User: The target is a flagellar FlbD family protein from Actinomycetota.

Target sequence: MIMLTRLSGQAFALNSDLIERAEATPDTVVTLVDGTKHVVSESVAEVAQRVKSFRASVLALATDFEADQGGVPSLRLLPSDPAGN

Starting antibody Fv, with heavy (HC) and light (LC) chains each numbered sequentially: VH: EVQLQQSGAELVKAGASVKLSCPASGLTLSKSEIHWVKQRPEQGLEWIGRILPGNGDTKFDPKFQGKATITADTSSNTAYLQLSSLTSEDTAVYYCARKAAGTLQYWGQGTTLTVSS VL: DIQMTQSSSSFSVSLGDRVTITCKATEDLLNAVAWYQQKPGSAPRLLISGASDLETGVPSRFSGSGSGKDYTLSITSLQTEDVATYYCQQYLISSITFGGGTKLEIK

Structure prediction before any mutation:
């Protein structure tokens, strides 16, 4: 999901996988694969950058899961069971 | 057809506040994004911030946090810029503009603010 | 965050010249670049958006080009009405920034 802003100021979340195209006419219109259109305050370049950033963050999480499987376990001292404190 | 008819020149004492107006015609402010830009004498353009008048949402350049307040009245179709604690650094022309898809397509004629000691 | 640099603050030019004004960004802009013309005593006028898209009513002697971090505005066959200051602007992010401006002066 990426966050976009209507010209009224209302924020909304959009599934970026459903975006077919974005065009400036003169405001930015995001057209979905089903033909639905959203007019947004963000530029075409800003929409593209948010899609890129979202996909990069998903890839970074996948990389962190792979690294954790190869990591050295950390040891922690367990605290004593607190008696009423 | 679209016009941003800014208020006239202002002469204001240092330490005071001023409120500049940007009445719009040929556009509906509640469906528009309005930006404010500062230009000091013989200097470049500086972005101050913007408002989405439909819900009053604002965003500012950090340099203008605490200095500038941006408001709008959708019933009068007018945007406002208020500047506080005026100094000689605030002497400039102030523009309002309507943004579309990242660019500033319609500009007001600018308001000249002079801050006197 | 994104800084825009126009390497020359002024050019001395002659009528009929080809003039090239440059703008460099600190980040790749994905062509989210606009160019403005400002004449003395007037508000800026949008000339070009998307790095190369000429606005309606702008003479065809104006053109824009570039990619990545490096962008140019070109004027072929300079006219008297083209004597002005020119600004680039990034709009890749919502906090827009301008270049410092390039003033054209007749020599």
């Amino acid at each position: 999901m990426i966050m976009l802003t209507r010209l009224s100021g209302q924020a909304f979340a959009l599934n970026s996988d459903l975006i077919e195209r974005a065009e400036a006419t003169p405001d930015t219109v995001v057209t979905l694969v089903d033909g639905t259109k959203h007019v947004v305050s963000e530029s075409v370049a800003e929409v593209a950058q948010r899609v890129k950033s979202f996909r990069a963050s998903v890839l970074a999480l996948a990389t962190d899961f792979e690294a954790d499987q190869g990591g050295v376990p950390s040891l922690r001292l367990l605290p004593s069971d607190p008696a009423g404190n | 057809e679209v016009q941003l008819q800014q208020s006239g020149a202002e002469l204001v004492k240092a330490g005071a506040s001023v409120k500049l107006s940007c009445p719009a015609s040929g556009l509906t402010l509640s469906k528009s994004e309005i930006h404010w830009v500062k230009q000091r004498p013989e200097q470049g353009l500086e972005w101050i911030g913007r408002i989405l008048p439909g819900n009053g949402d604002t965003k500012f350049d950090p340099k203008f946090q605490g200095k500038a307040t941006i408001t709008a009245d959708t019933s009068s179709n007018t945007a406002y810029l208020q500047l506080s604690s005026l100094t000689s650094e605030d002497t400039a022309v102030y523009y309002c503009a309507r943004k579309a898809a990242g660019t500033l397509q319609y500009w007001g004629q600018g308001t000249t603010l002079t801050v006197s000691s | 965050d994104i800084q825009m640099t126009q390497s020359s603050s002024s050019f001395s030019v002659s009528l009929g010249d080809r003039v090239t004004i440059t703008c460099k960004a600190t980040e790749d802009l994905l062509n989210a670049v606009a160019w403005y013309q400002q004449k003395p005593g007037s508000a800026p006028r949008l000339l070009i958006s998307g790095a190369s898209d000429l606005e309606t009513g702008v003479p065809s002697r104006f053109s824009g080009s570039g990619s990545g971090k490096d962008y140019t505005l070109s004027i072929t066959s300079l006219q008297t009405e083209d004597v002005a200051t020119y600004y680039c602007q990034q709009y890749l992010i919502s906090s827009i920034t301008f270049g410092g401006g390039t003033k054209l002066e007749i020599k």

Reply: Every structure and binding outcome here is a prediction from a modeled interface, not a measurement.

User: What happens with HC R98N and LC Y91I together?

Reply: This variant ranks far lower, with no reliable pose. In the parent, HC R98 forms a salt bridge with target D27, while LC Y91 rests against target S43 and hydrogen-bonds to it through its backbone. Neutral asparagine cannot replace the charge pair, a plausible cause, though either mutation could be responsible.

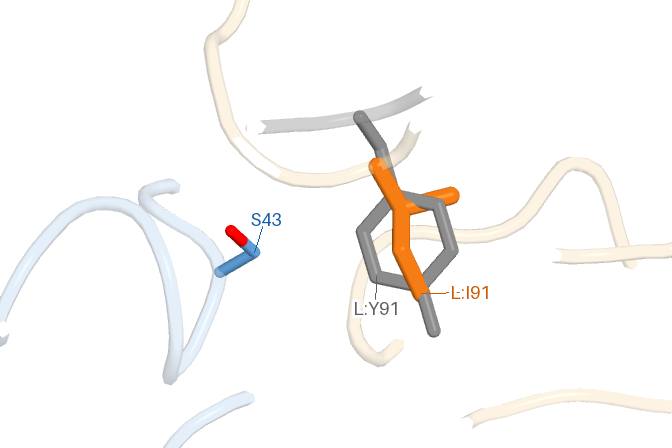
LC Y91I near target S43, laid onto the parent's pose, with the old side chain gray, the new one orange and target residues blue. Throughout, dashed lines are the polar contacts of just the one model drawn; the text follows the consensus of the predictions, so the two can differ.

User: How about HC S30K with HC A101S?

Reply: The pair ranks about level with the parent, which stays. HC position 30 only grazes target L7 and S8 with either side chain. HC S101 keeps alanine's packing on target A24 and D27 and adds hydrogen bonds to T28 and the V44 backbone, while HC A100 gains contact with D27. These additions bring no net benefit, perhaps because burying a hydroxyl costs its bonds to water.

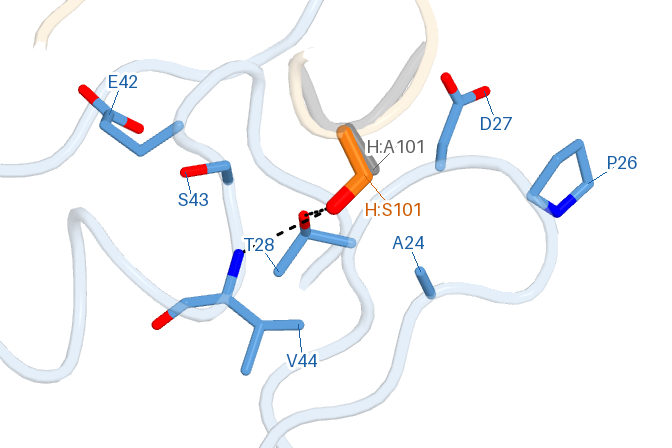
HC A101S among target A24, D27, T28 and V44.

User: And HC N55A with HC G102N?

Reply: Predicted binding is far worse, and no convincing complex emerges. The parent's HC N55, in CDR-H2, lies against target G9 and hydrogen-bonds to the backbones of S8 and G9. HC G102 just brushes target S43. Alanine removes a polar side chain and asparagine may crowd the glycine site, but the effects cannot be separated.

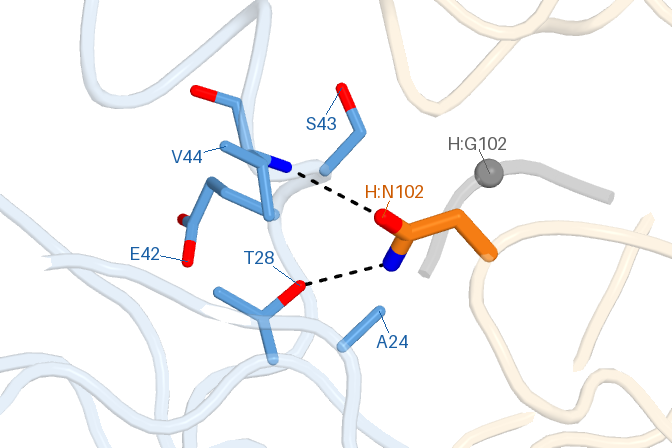
HC G102N near target E42, S43 and V44.

User: What do HC E33H and HC N55L do?

Reply: They leave the design far inferior by the score, without a dependable pose. HC E33 had only marginal contact with target S41. Leucine roughly matches the size of HC N55 but lacks its hydrogen-bonding amide, which may matter beside target G9. The histidine could also contribute.

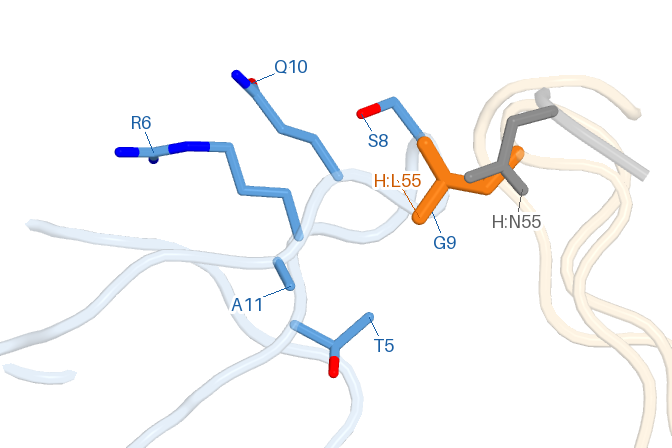
HC N55L near target S8, G9 and Q10, laid onto the parent's pose.

User: What about HC Q105L and LC I93T?

Reply: This variant is predicted to bind better and becomes the parent. HC Q105, in CDR-H3, hardly reached target P26, whereas leucine packs against it, a natural match for proline's nonpolar ring. LC position 93 stays at the fringe of target E46. The contacts point toward leucine, but the gain belongs to the pair.

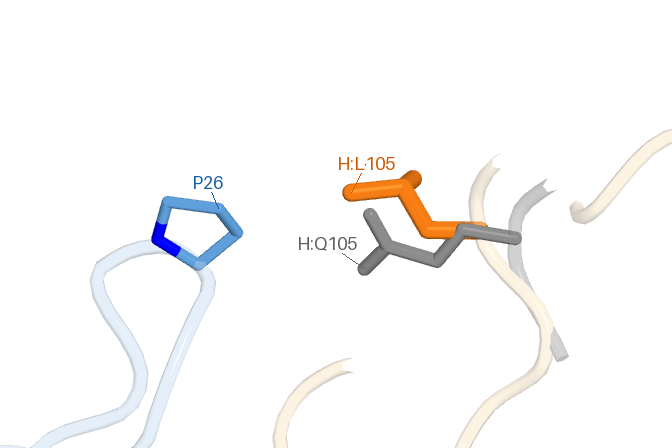
HC Q105L beside target P26.

User: How does HC G102T fare alone?

Reply: It ranks far lower and cannot be placed with confidence. Glycine's faint contact with target S43 does not explain so large a loss. Branched threonine may not fit, or CDR-H3 may need a backbone shape that glycine adopts more easily.

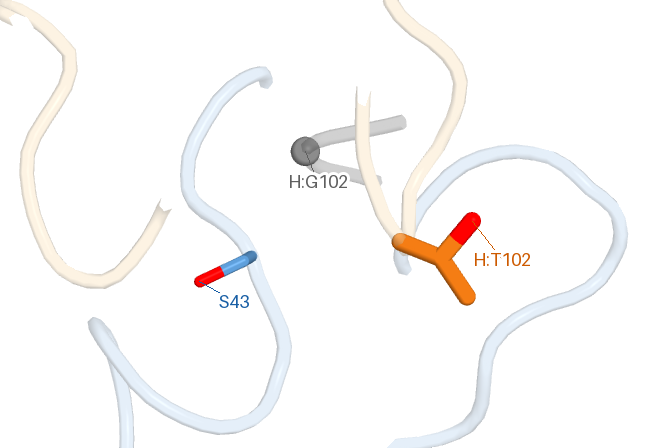
HC G102T beside target S43.

User: And LC Y91Q?

Reply: Tighter binding is predicted, so the mutation is carried forward. In the current parent, this CDR-L3 tyrosine packs against target S43; glutamine instead makes a backbone hydrogen bond to it. Since the bond uses the main chain, the slimmer, flexible side chain may help by letting the loop settle.

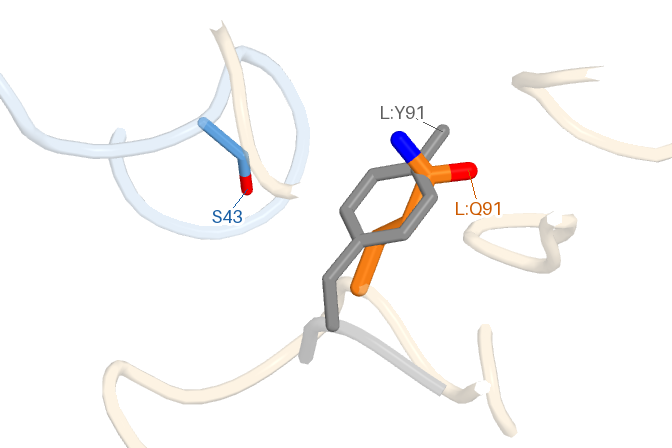
LC Y91Q beside target S43.

User: What does LC L30V do?

Reply: It is predicted to bind more weakly and is dropped. Leucine and valine both only skim target Q49 from CDR-L1, so the contacts offer little explanation. Valine's shorter reach or its branching near the backbone might suit the loop less well.

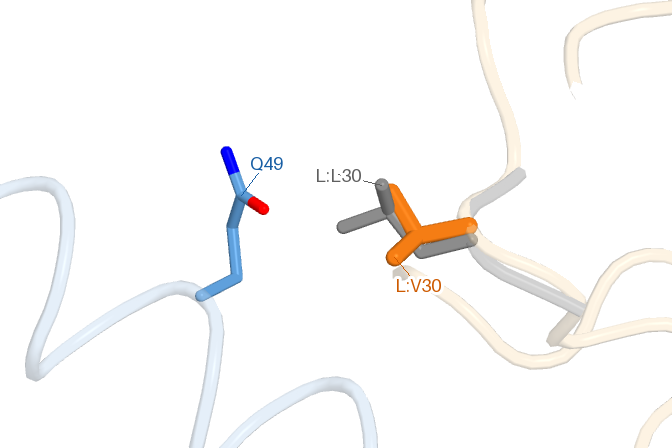
LC L30V beside target Q49.

User: How about HC G54F?

Reply: The variant is far inferior by the score. Phenylalanine packs against target S8, which glycine scarcely met, but neighboring HC N55 loses its hydrogen bonds to S8 and G9 and its packing on G9. The ring seems to gain its contact by dislodging a more valuable arrangement.

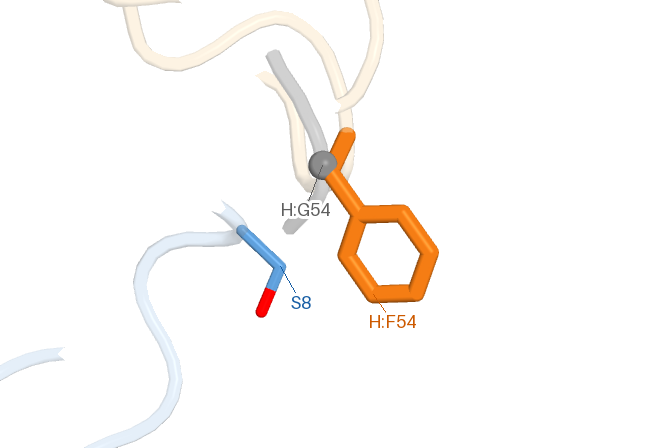
HC G54F beside target S8.

User: What happens with HC L105D?

Reply: Predicted binding becomes far worse, with no trustworthy pose. Leucine covered target P26, and charged aspartate is a poor partner for that ring; it might also repel nearby target D27. This supports a nonpolar side chain here.

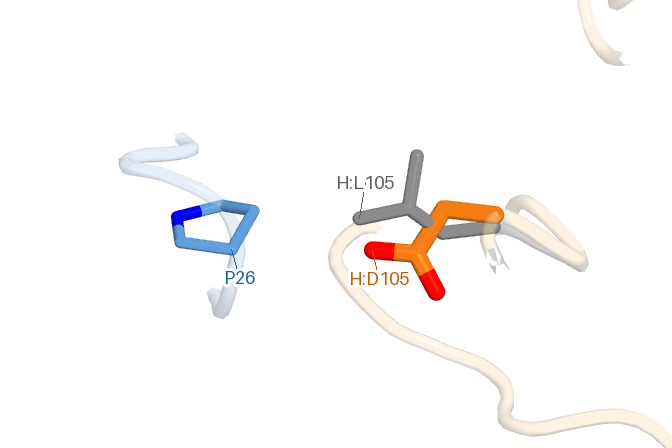
HC L105D beside target P26, laid onto the parent's pose.

User: And HC A101G with LC L30Q?

Reply: The ranking is essentially unchanged, and the parent is kept. HC G101 trades alanine's packing on target A24 and D27 for a backbone-to-backbone hydrogen bond with P26. LC Q30 hydrogen-bonds to target Q49, which leucine only grazed. The new bonds may simply offset the lost packing.

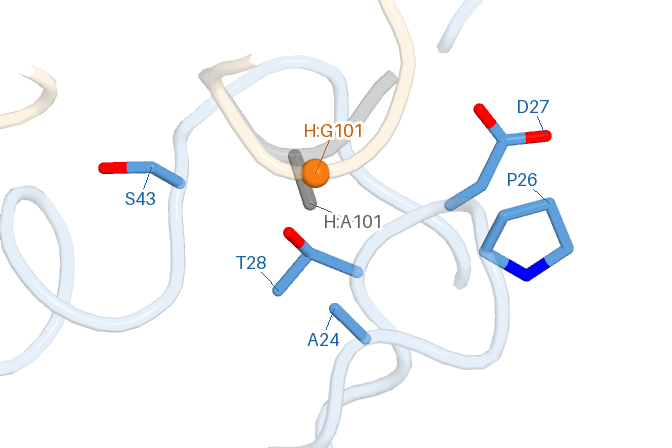
HC A101G near target A24, P26 and D27.

User: What about HC A101N with LC L30A?

Reply: This combination ranks far lower and yields no credible pose. HC A101 sat against target A24 and D27, and since variants with serine or glycine there held level, asparagine may be too large. LC A30 also shortens the side chain facing target Q49, so the cause remains uncertain.

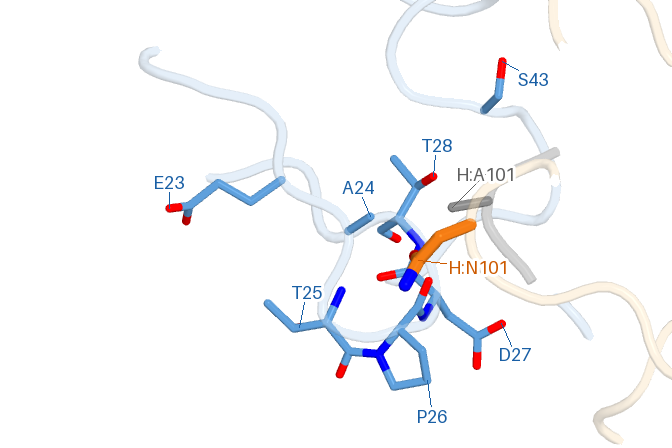
HC A101N near target A24, D27 and T28, laid onto the parent's pose.

User: How do LC L92N and LC S94K fare?

Reply: They are predicted to bind far more weakly. LC L92 packed against target A45 in a helix, while asparagine merely brushes E46. The backbone hydrogen bond from LC S94 to target E46 disappears, and lysine finds no lasting contact despite its opposite charge. Either loss could loosen CDR-L3's hold.

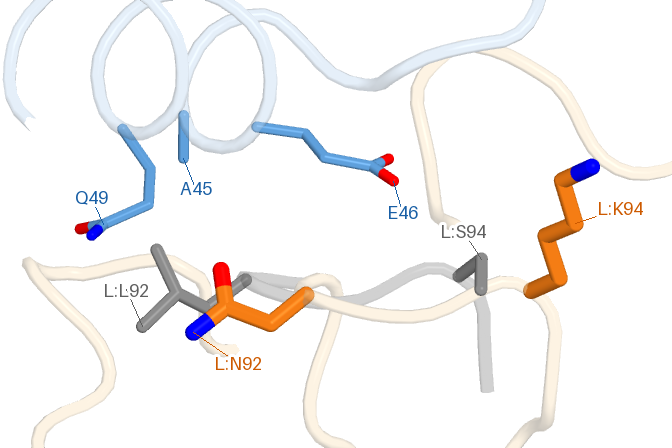
LC L92N and LC S94K near target A45, E46 and Q49.

User: What does HC R98Q do?

Reply: It ranks far lower, and the pose becomes unreliable. Glutamine is polar but lacks the charge and reach of arginine's salt bridge to target D27. Because this mutation comes alone, it strongly suggests that the bridge anchors the complex, consistent with the earlier variant containing HC R98N.

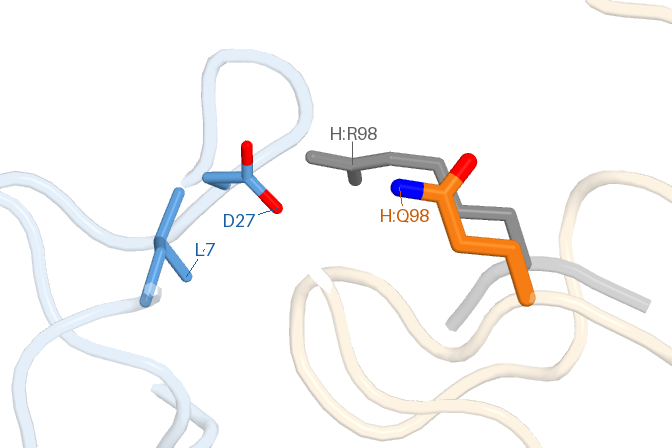
HC R98Q near target L7 and D27.

User: And HC K31E with HC L52F?

Reply: The variant is superior by the score and becomes the parent. HC L52 packed only against target G9, whereas phenylalanine spreads across T5, L7, S8, G9 and S41. HC E31 lightly touches target L7, as lysine did, and now S8 too. The broad ring is the likelier contributor, although the charge reversal is not assessed separately.

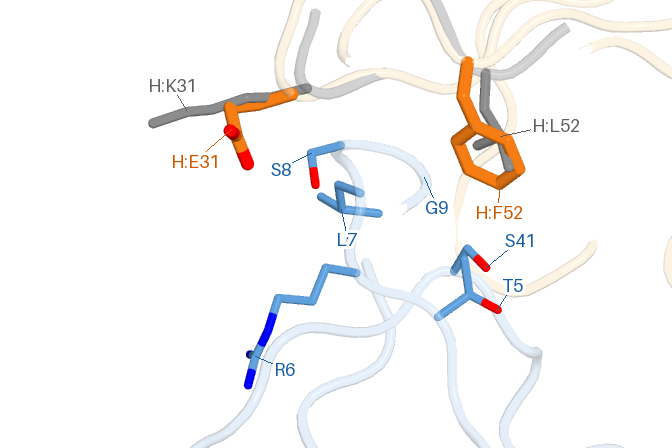
HC L52F and HC K31E near target T5, L7, S8, G9 and S41.

User: Which design comes out best overall?

Reply: That one, carrying HC K31E, L52F and Q105L with LC Y91Q and I93T. It is predicted to bind far better than the start, with a confidently modeled interface.

Its sequence: VH: EVQLQQSGAELVKAGASVKLSCPASGLTLSESEIHWVKQRPEQGLEWIGRIFPGNGDTKFDPKFQGKATITADTSSNTAYLQLSSLTSEDTAVYYCARKAAGTLLYWGQGTTLTVSS VL: DIQMTQSSSSFSVSLGDRVTITCKATEDLLNAVAWYQQKPGSAPRLLISGASDLETGVPSRFSGSGSGKDYTLSITSLQTEDVATYYCQQQLTSSITFGGGTKLEIK

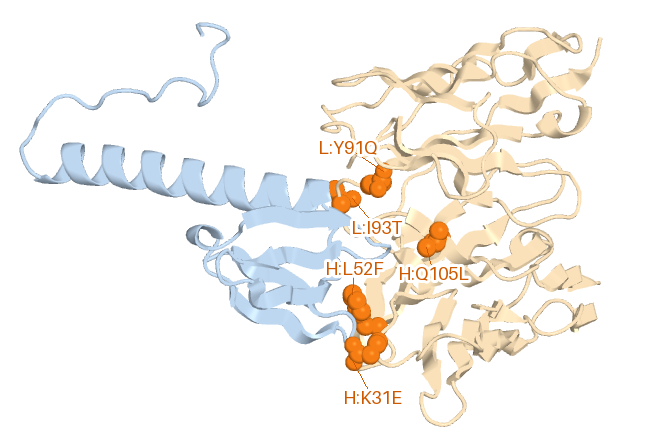
The whole final complex, with the target pale blue, the binder pale orange and side chains that differ from the start as orange spheres.

User: What does this target want from a binder?

Reply: Around target A24, P26 and D27, the predictions favor arginine at HC 98 for the salt bridge, small residues at HC 100 and 101, glycine at HC 102 and nonpolar leucine at HC 105.

Along target T5 to G9, they favor an aromatic ring at HC 52, seen only alongside HC E31, with HC G54 and N55 preserving the hydrogen bonds to the target's backbone. On the light chain, they favor LC Q91 at target S43, LC L92 against A45 and LC L30 over valine by Q49, where it packs in the final model.

They disfavor removing the HC 98 charge, putting aspartate at HC 105 and adding bulk at HC 54 or 102. Replacing HC N55 or LC L92 and S94 also looks risky, though that evidence comes from paired mutations. Extra contacts alone are no guarantee of better predicted binding, especially when they displace existing ones.